# An antibody Fv against a DUF222 domain-containing protein

The target was a DUF222 domain-containing protein from Actinoplanes.

Target sequence: MSDFTVSIERLLTQVHHWEERRWSQPAGPVTRAQAVFALAQQLADLGAEAEKTPAREVPFVHAMVLPDQLRVLAADIMAAGPPPELLTRATTAVTETRSAL

Starting Fv, with heavy and light chains each numbered sequentially: VH: EVQLLESGGGLVQPGGSLRLSCAASGFTFSDHAMSWVRQAPGKGLEWVSSIYDDGSDTYYADSVKGRFTISRDNSKNTLYLQMNSLRAEDTAVYYCARYEFNPITFTLTMDVWGQGTTVTVSS VL: QAVLTQPASLSASPGASASLTCTLRSGINVGSYSIYWYQQKPGSPPQYLLRYKSDSKKQQGSGVPSRFSGSKDASANAGILLISGLQSEDEADYYCMILSGGRDVFGGGTKLTVL

Modelled complex:
């Protein structure tokens, strides 16, 4: 597995069973949900870059849907055949977010 | 071959305690979150508890919170379930299961299950 | 109301098809969930069969024959396990499961009889 795929796997494993209470806990100055939602937007932007399409806003729904949003966004990045430099940026975004959780 | 083998089941009186073990082999145990799922006689499957791959986070069904403790020892490739204050409704076959990550769909699945160990709580 | 509802039993003939339903309670939408399916034969542990979210987001379990497939019926708010070309060894209990509220929630199971 790529470093990006490993980093997403570790994040998704960590949050798989998180209930609303867990998502509402702090991650520095924001909530964990806010931190992971910011990551979701970063991954959407990188996916759009890899596809050479316009960036789009990720809708915020509920914290409980964040894992599914991350799965879709990660799969979209990988399907676009991203260059290694883009994967490094995506991996850094994931690992920096995960370290704050 | 990926294998999980539960042990430690038996007959116990209400209020008693048991410790279940699940020995893992054929894969890197420390890379996988794990769960316990139980099945009462003639009934369906009920998720009991899960644990993160490094043991840092644990999760419980409401029916067992405060009475059961999930743990793991990655150096021994072993998952545990400490069951205290047992009740008749805890009577079941207890399975351990591993979560497997799919790198294409980015999903977690309980893909490998053990054979189960039977816990009977009765006077 | 139970989160997932499955019929208690279903019968079908060898060589026919069986369609096993897993209905989500009102208030949650099948379109938002991956539906996991498990097979359990008497005296054996459950075995993972497949996961279905959509035709582009699905996964077959290791060694599971292609005659097992998943789908959804949005109008019934249900996941569906289709077993085609039924064989006698398909006689088993079948469970659906979803991740809801951070919990792995199972349906009550359907006993499939092949006769």
């Amino acid at each position: 597995m790529s470093d990006f795929t490993v980093s997403i796997e570790r994040l998704l494993t960590q949050v798989h069973h998180w209930e609303e209470r867990r998502w509402s806990q702090p991650a520095g100055p924001v909530t964990r949900a806010q931190a992971v939602f910011a990551l979701a937007q970063q991954l959407a932007d990188l996916g759009a870059e890899a596809e050479k399409t316009p960036a789009r806003e990720v809708p915020f729904v509920h914290a409980m849907v964040l894992p599914d949003q991350l799965r879709v966004l990660a799969a979209d990045i990988m399907a676009a055949g991203p260059p290694p430099e883009l994967l490094t940026r995506a991996t850094t975004a994931v690992t920096e977010t995960r370290s704050a959780l | 071959e990926v294998q999980l083998l539960e042990s430690g089941g038996g007959l116990v009186q209400p209020g008693g305690s048991l410790r279940l073990s699940c020995a893992a082999s054929g894969f890197t145990f420390s890379d996988h979150a794990m769960s316990w799922v139980r099945q009462a006689p003639g009934k369906g499957l009920e998720w009991v508890s899960s644990i993160y791959d490094d043991g840092s986070d644990t999760y419980y069904a409401d029916s067992v919170k405060g009475r059961f403790t999930i743990s793991r020892d990655n150096s021994k490739n072993t998952l545990y379930l400490q069951m205290n204050s047992l009740r008749a409704e805890d009577t079941a076959v207890y399975y351990c299961a591993r979560y497997e990550f799919n790198p294409i769909t980015f999903t977690l699945t309980m893909d490998v299950w053990g054979q189960g160990t039977t816990v009977t709580v009765s006077s | 109301q139970a989160v997932l509802t499955q019929p208690a039993s279903l019968s079908a003939s060898p060589g026919a098809s069986a369609s096993l339903t897993c209905t989500l309670r009102s208030g949650i939408n099948v379109g938002s969930y991956s539906i996991y399916w498990y097979q359990q034969k008497p005296g054996s542990p459950p075995q993972y069969l497949l996961r279905y979210k959509s035709d582009s987001k699905k996964q077959q379990g290791s060694g599971v024959p292609s005659r097992f497939s998943g789908s959804k019926d949005a109008s019934a708010n249900a996941g569906i396990l289709l077993i085609s070309g039924l064989q006698s060894e398909d006689e088993a209990d079948y469970y659906c499961m979803i991740l809801s509220g951070g919990r792995d929630v199972f349906g009550g199971g359907t006993k499939l009889t092949v006769l």

Every structure and outcome described here was a computational estimate, not a measurement.

## Heavy CDR-H3 and CDR-H2

Trial 1 applied heavy F101R + heavy T105E to the starting design, the first incumbent, and gave a large predicted loss. In CDR-H3, heavy F101 had rested against target M1 and E9, while heavy T105 had grazed target R71. The new charges looked complementary to target E9 and R71, yet the variant could not be placed reliably on the target.

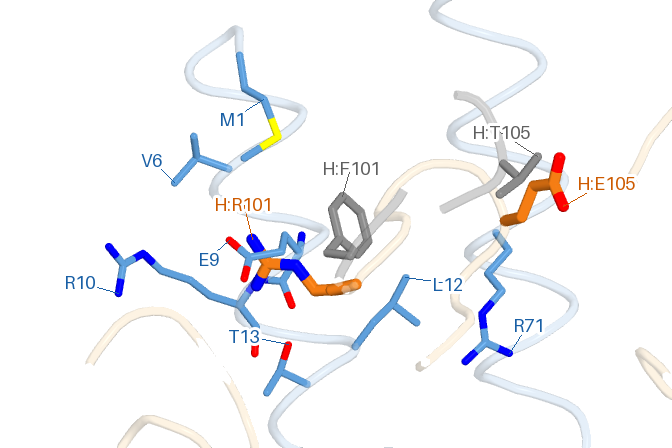
Heavy F101R + heavy T105E is laid onto the earlier pose, with old side chains in gray, new ones in orange and target residues, including M1, E9 and R71, in blue. Each close-up shows one of several predicted models, with close polar atoms joined by dashes; the text counts only contacts that most of the models share.

In trial 2, heavy Y52L + light S34N produced a large predicted gain and became the incumbent. Heavy Y52 in CDR-H2 had packed against target T13 and Q14 and hydrogen-bonded to the backbone of target R10. Leucine kept the packing without the bond. Light S34 in CDR-L1 had made no consistent contact, whereas asparagine just reached target D68. A compact aliphatic group may have fitted the helix better, but neither edit was tested alone.

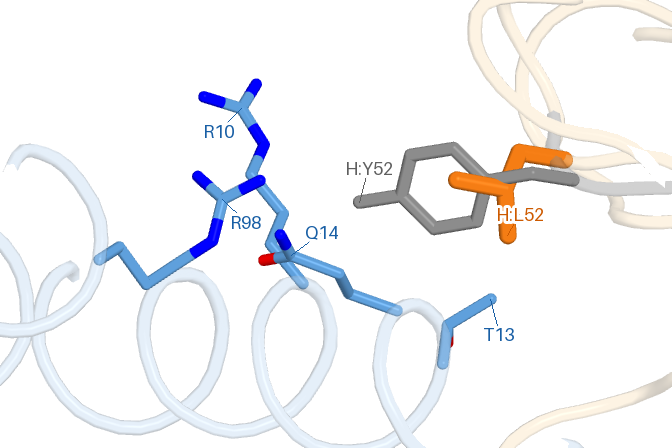
Heavy Y52L is shown with target R10, T13 and Q14.

Trial 3 tested heavy F101K alone, with a large predicted loss. The ring's packing against target M1 and E9 gave way to a glancing contact with E9. The Fv also shifted, parting heavy T58 and Y59 from target R22. This site apparently valued a broad packing surface above a flexible positive side chain, despite the nearby glutamate.

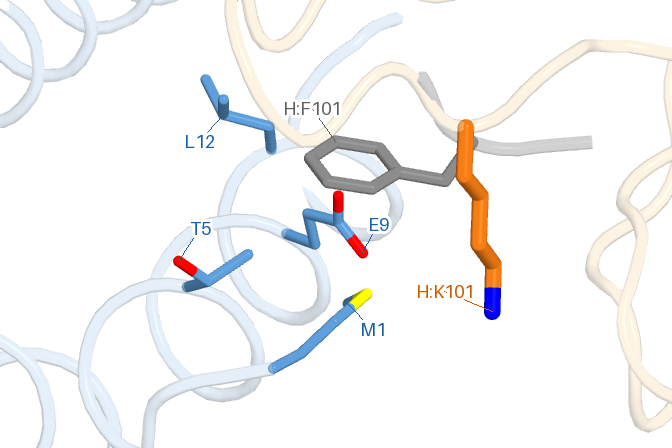
Heavy F101K appears beside target M1, T5, E9 and L12.

## Around target H16 and H17

Heavy Y99A + light G101S, in trial 4, brought a large predicted loss. Heavy Y99 had hydrogen-bonded to target H17, and light G101 had brushed target E19 and M64. No dependable model of the new complex emerged. Alanine could not have supplied the tyrosine's bond, although replacing glycine may also have strained CDR-L3.

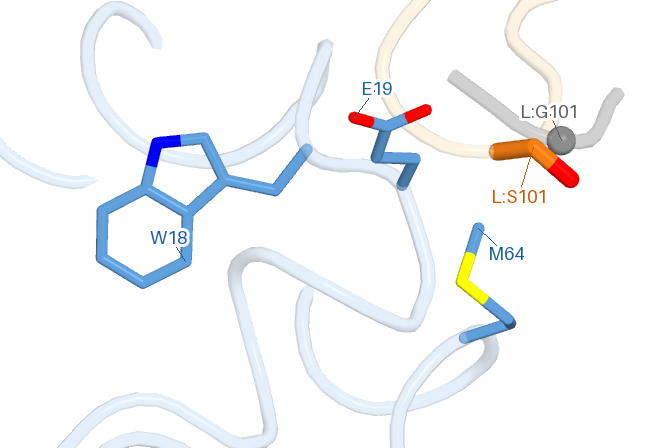
Light G101S is shown near target W18, E19 and M64.

Trial 5 combined light S32N + light G102F, and the predicted loss was large. Light S32 had only skimmed target D68, but the backbone of light G102 had hydrogen-bonded to target H17. The variant's position was uncertain. One plausible reading was that a phenyl ring could not be accommodated where the loop backbone approached the target so closely.

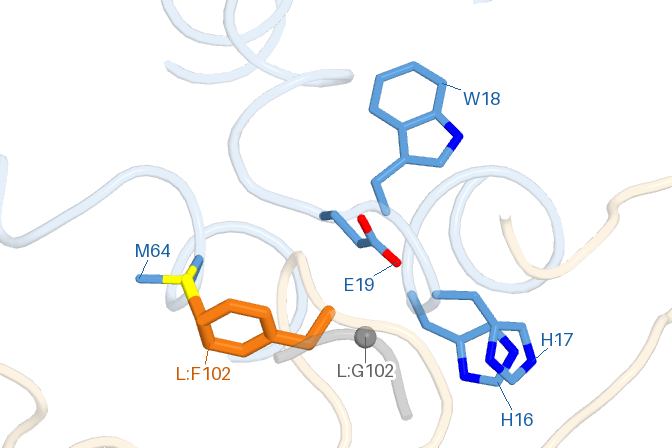
Light G102F is drawn with target H16, H17, W18 and E19.

For light L99Y + light D104G, trial 6 returned a large predicted loss. Both original residues had engaged target H16, the leucine by packing and the aspartate by a hydrogen bond. The new contacts could not be established, so crowding by tyrosine and removal of the carboxylate both remained possible causes.

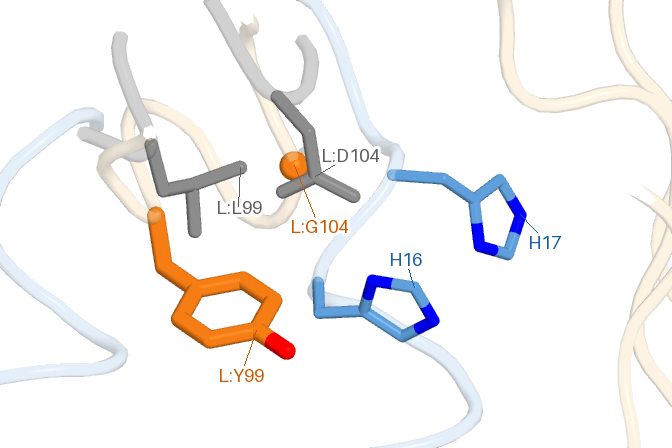
Light L99Y + light D104G is shown beside target H16 and H17.

## Near target E9, E19 and R22

Trial 7, heavy D57Q + heavy F101K, ended in a large predicted loss. Glutamine removed the charge with which heavy D57 had formed a salt bridge to target R22, and lysine replaced the ring lying against target M1 and E9. The variant had no well-defined binding orientation. Since heavy F101K had been very costly alone, this trial could not establish the salt bridge's worth.

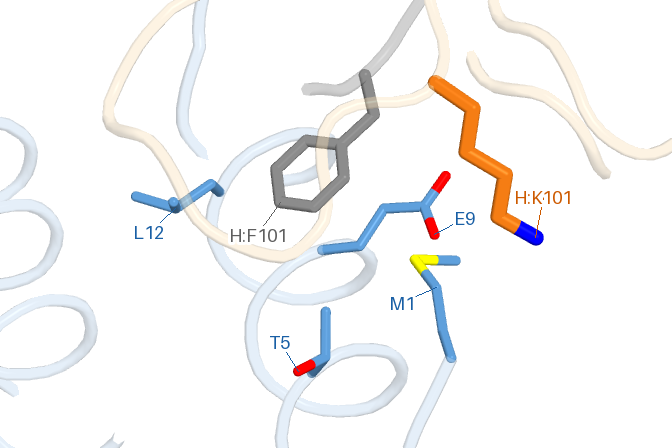
Heavy F101K is superimposed on the earlier pose near target M1, T5 and E9.

Pairing heavy F101R + light R103N in trial 8 also led to a large predicted loss. The original residues had packed against target M1 and E9 and formed a salt bridge with target E19, respectively; their replacements could not be located with confidence. Every variant with a positive side chain at heavy position 101 had fared badly, making that edit the likelier cause.

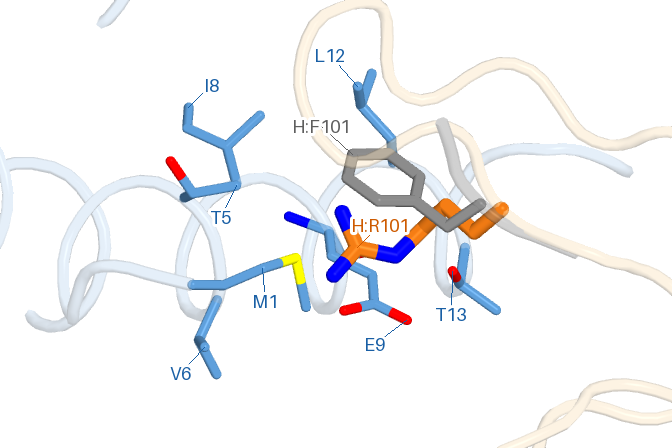
Heavy F101R is laid onto the earlier pose beside target M1, E9 and L12.

## The helix face at target T13 and H16

Trial 9 made the single edit light L99T and registered a predicted loss. Threonine packed against target H16 just as leucine had, so the contacts alone did not explain the difference. Its shorter, beta-branched shape may have matched the histidine less closely.

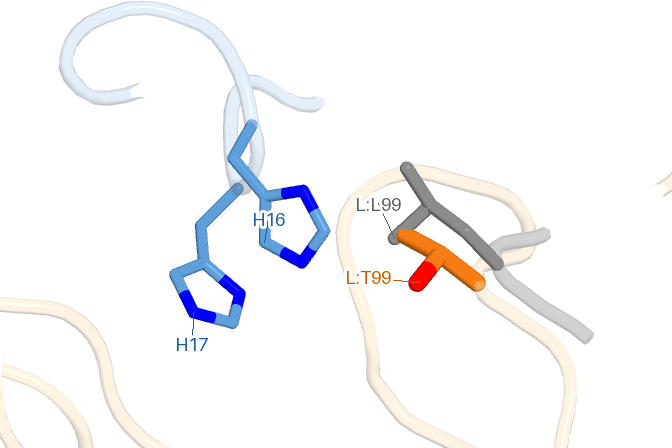
Light L99T appears with target H16 and H17.

With heavy A33L, trial 10 yielded a predicted gain, and the edit joined the incumbent. The CDR-H1 alanine had scarcely reached target T13. Leucine packed against target T13, H16 and H17, and heavy Y99 also came to rest against target H16. Because the edit stood alone, the effect belonged to it, probably because the larger nonpolar side chain filled space that a methyl group had left open.

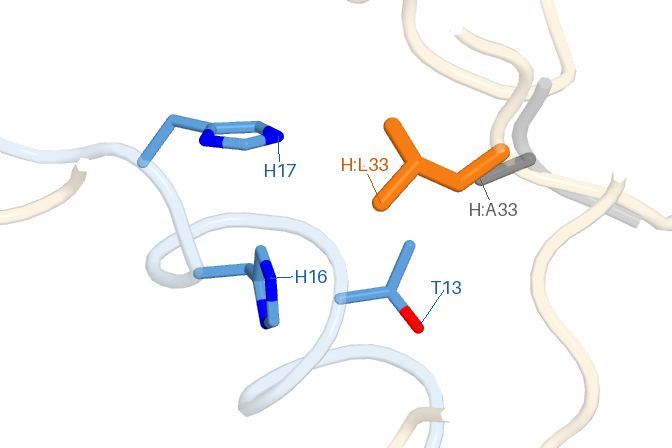
Heavy A33L is shown with target T13, H16 and H17.

## The CDR-H3 tip and CDR-L3

Trial 11 introduced heavy F106R + light R103N, at a large predicted loss. Heavy F106 had lain across target T5, I8, R71, A74, A75 and M78, with its backbone hydrogen-bonded to target R71. Light R103 had paired with target E19. No trustworthy arrangement was found for the variant. Arginine was probably ill suited to a largely nonpolar patch that already carried a positive charge.

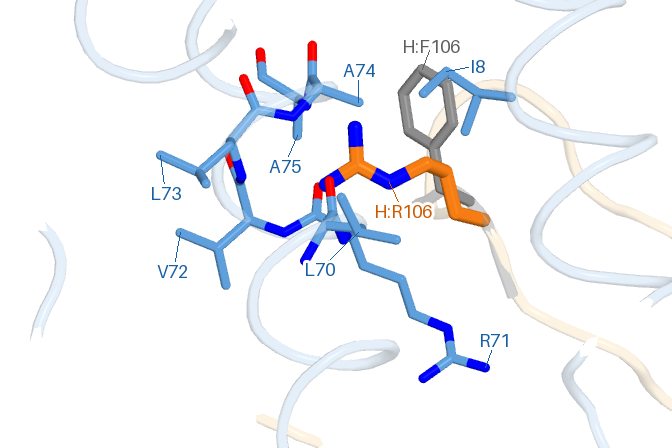
Heavy F106R is overlaid on the earlier pose among target I8, R71, A74 and A75.

In trial 12, heavy F106L + light L99Q resulted in a large predicted loss. The edits shrank the side chain covering the patch around target I8 and A74 and put a long polar group where leucine had met target H16. The modelled complex was too uncertain to show what either new residue did.

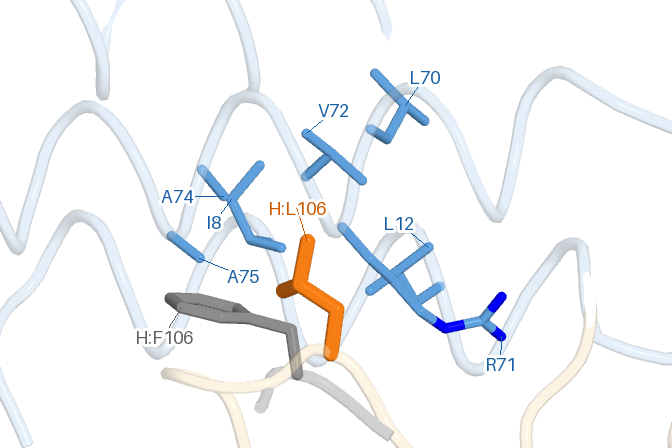
Heavy F106L is laid onto the earlier pose near target I8, L12, R71 and A74.

Trial 13, heavy F106L + light L99N, was predicted to be about neutral, and the incumbent stayed. Heavy L106 kept the packing against target I8, R71 and A74 and the backbone bond, but gave up packing against target T5, A75 and M78. Light N99 still lay against target H16 and added hydrogen bonds to its backbone and side chain, while heavy L33 and Y99 ceased to pack there.

This variant differed from that of trial 12 only by a methylene group at light position 99. The shorter amide seemed to have the reach that target H16 required, and its bonds may have offset the reduced packing.

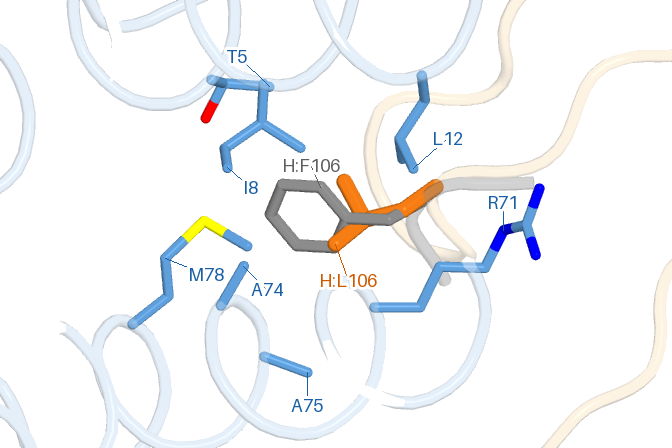
Heavy F106L is drawn with target T5, I8, R71, A74, A75 and M78.

Heavy T105Q + light G101W gave a predicted loss in trial 14. Glutamine, like threonine, only grazed target R71. Tryptophan exchanged the glycine's faint contacts with target W18, E19 and M64 for packing against target E20 and M64. Elsewhere, light K57 gained packing against target V72 and a salt bridge to target D76, but heavy L33 and L108 lost their packing against target T13. The added peripheral contacts may have come at the expense of more valuable central ones.

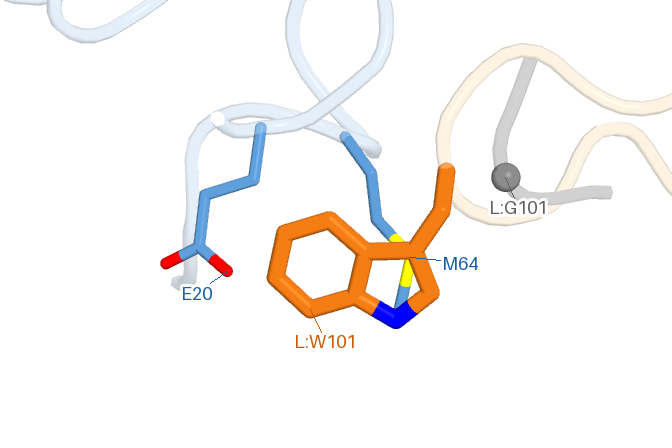
Light G101W is shown beside target E20 and M64.

## CDR-H2, CDR-L2 and neighbouring loops

Trial 15 tested heavy Y59S + heavy F101Y and showed a predicted loss. Heavy Y59 had hydrogen-bonded to the backbone of target Q14 and packed against target H17, W18 and R22; serine retained only the H17 contact. Heavy Y101 preserved the packing against target M1 and E9 and added hydrogen bonds to the backbone of target T5 and E9.

Contacts also rearranged elsewhere: heavy Y99 moved its packing from target H16 to H17, light D104 replaced light G102 as a hydrogen-bond partner of target H17, and heavy F106 left target M78. Removing the ring at heavy position 59 seemed the likelier cost, though the edits were not separated.

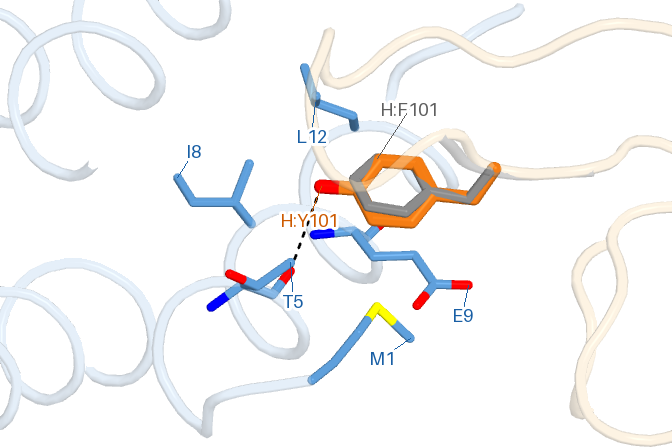
Heavy F101Y appears with target M1, T5 and E9.

In trial 16, heavy H32Y + light K57D gave a predicted gain, and both edits were carried forward. Neither residue at heavy position 32 touched the target consistently. Light K57 had merely brushed target V72, whereas aspartate formed a salt bridge with target R71. Heavy F101 gained packing against target T5, heavy T107 settled against target R71, and light N34 hydrogen-bonded to target D68. Heavy K65 no longer lay near the like charge of target R21, though heavy F106 lost its backbone bond to target R71. The charge reversal offered the most direct explanation, but an indirect contribution from heavy Y32 could not be excluded.

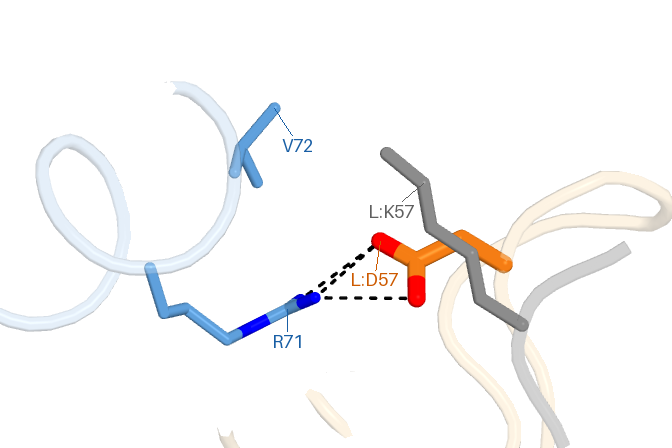
Light K57D is shown with target R71 and V72.

Trial 17, heavy T58S + light R103S, made no appreciable predicted difference and left the incumbent in place. Heavy position 58 bonded to target R22 through its backbone, which serine did as threonine had. Light S103 lost the salt bridge to target E19 without forming another stable contact, and heavy L33 stopped packing against target H16. That bridge therefore appeared dispensable, suggesting that the phenylalanine replacements had driven the predicted losses in trials 8 and 11.

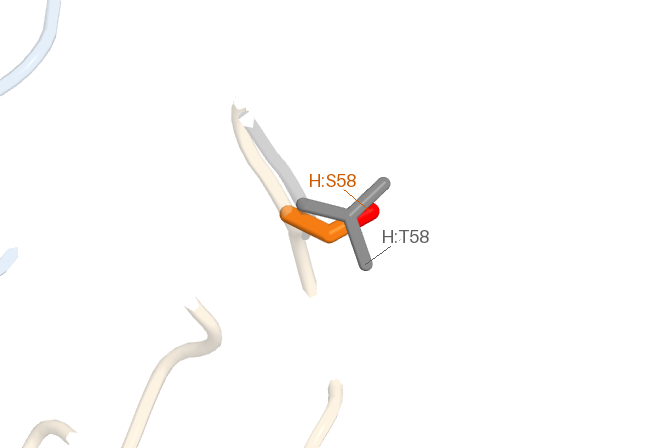
Heavy T58S is shown with no target residue close enough to be drawn.

## The interface as a whole

The best design came from trial 16 and carried heavy H32Y + heavy A33L + heavy Y52L + light S34N + light K57D. It showed a large predicted gain over the start, and its interface was modelled with confidence.

Final sequence: VH: EVQLLESGGGLVQPGGSLRLSCAASGFTFSDYLMSWVRQAPGKGLEWVSSILDDGSDTYYADSVKGRFTISRDNSKNTLYLQMNSLRAEDTAVYYCARYEFNPITFTLTMDVWGQGTTVTVSS VL: QAVLTQPASLSASPGASASLTCTLRSGINVGSYNIYWYQQKPGSPPQYLLRYKSDSDKQQGSGVPSRFSGSKDASANAGILLISGLQSEDEADYYCMILSGGRDVFGGGTKLTVL

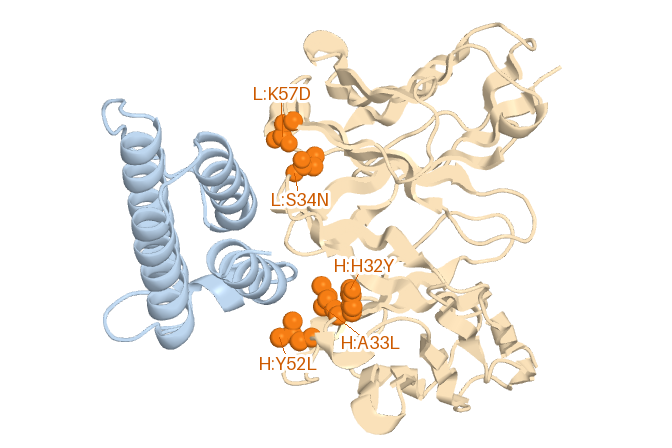
The whole final complex is shown with the target in pale blue, the binder in pale orange and the side chains that differ from the start as orange spheres.

The predictions favored aromatic packing from CDR-H3, with heavy F101 against target M1, T5 and E9 and heavy F106 on the patch around target I8, A74 and M78. Leucine at heavy position 106 was tolerated in combination with light N99. Along target T13 to H17, the preferred design used leucines at heavy positions 33, 52 and 108 and light position 99, together with tyrosines at heavy positions 59 and 99. The histidines also had polar partners: light D104 for target H16, and heavy S50, heavy Y99 and the light G102 backbone for target H17.

Around target D68 and R71, the predictions favored a design with an amide at light position 34 and an acid at light position 57, where light R51 and K53 already put positive charge near target R71. The salt bridge from light R103 seemed optional.

They disfavored positive charge at heavy position 101 and threonine at light position 99. On the less certain evidence of paired edits, they also argued against arginine at heavy position 106, tyrosine or glutamine at light position 99, small residues in place of heavy Y59 or Y99, and replacement of light G101 or G102.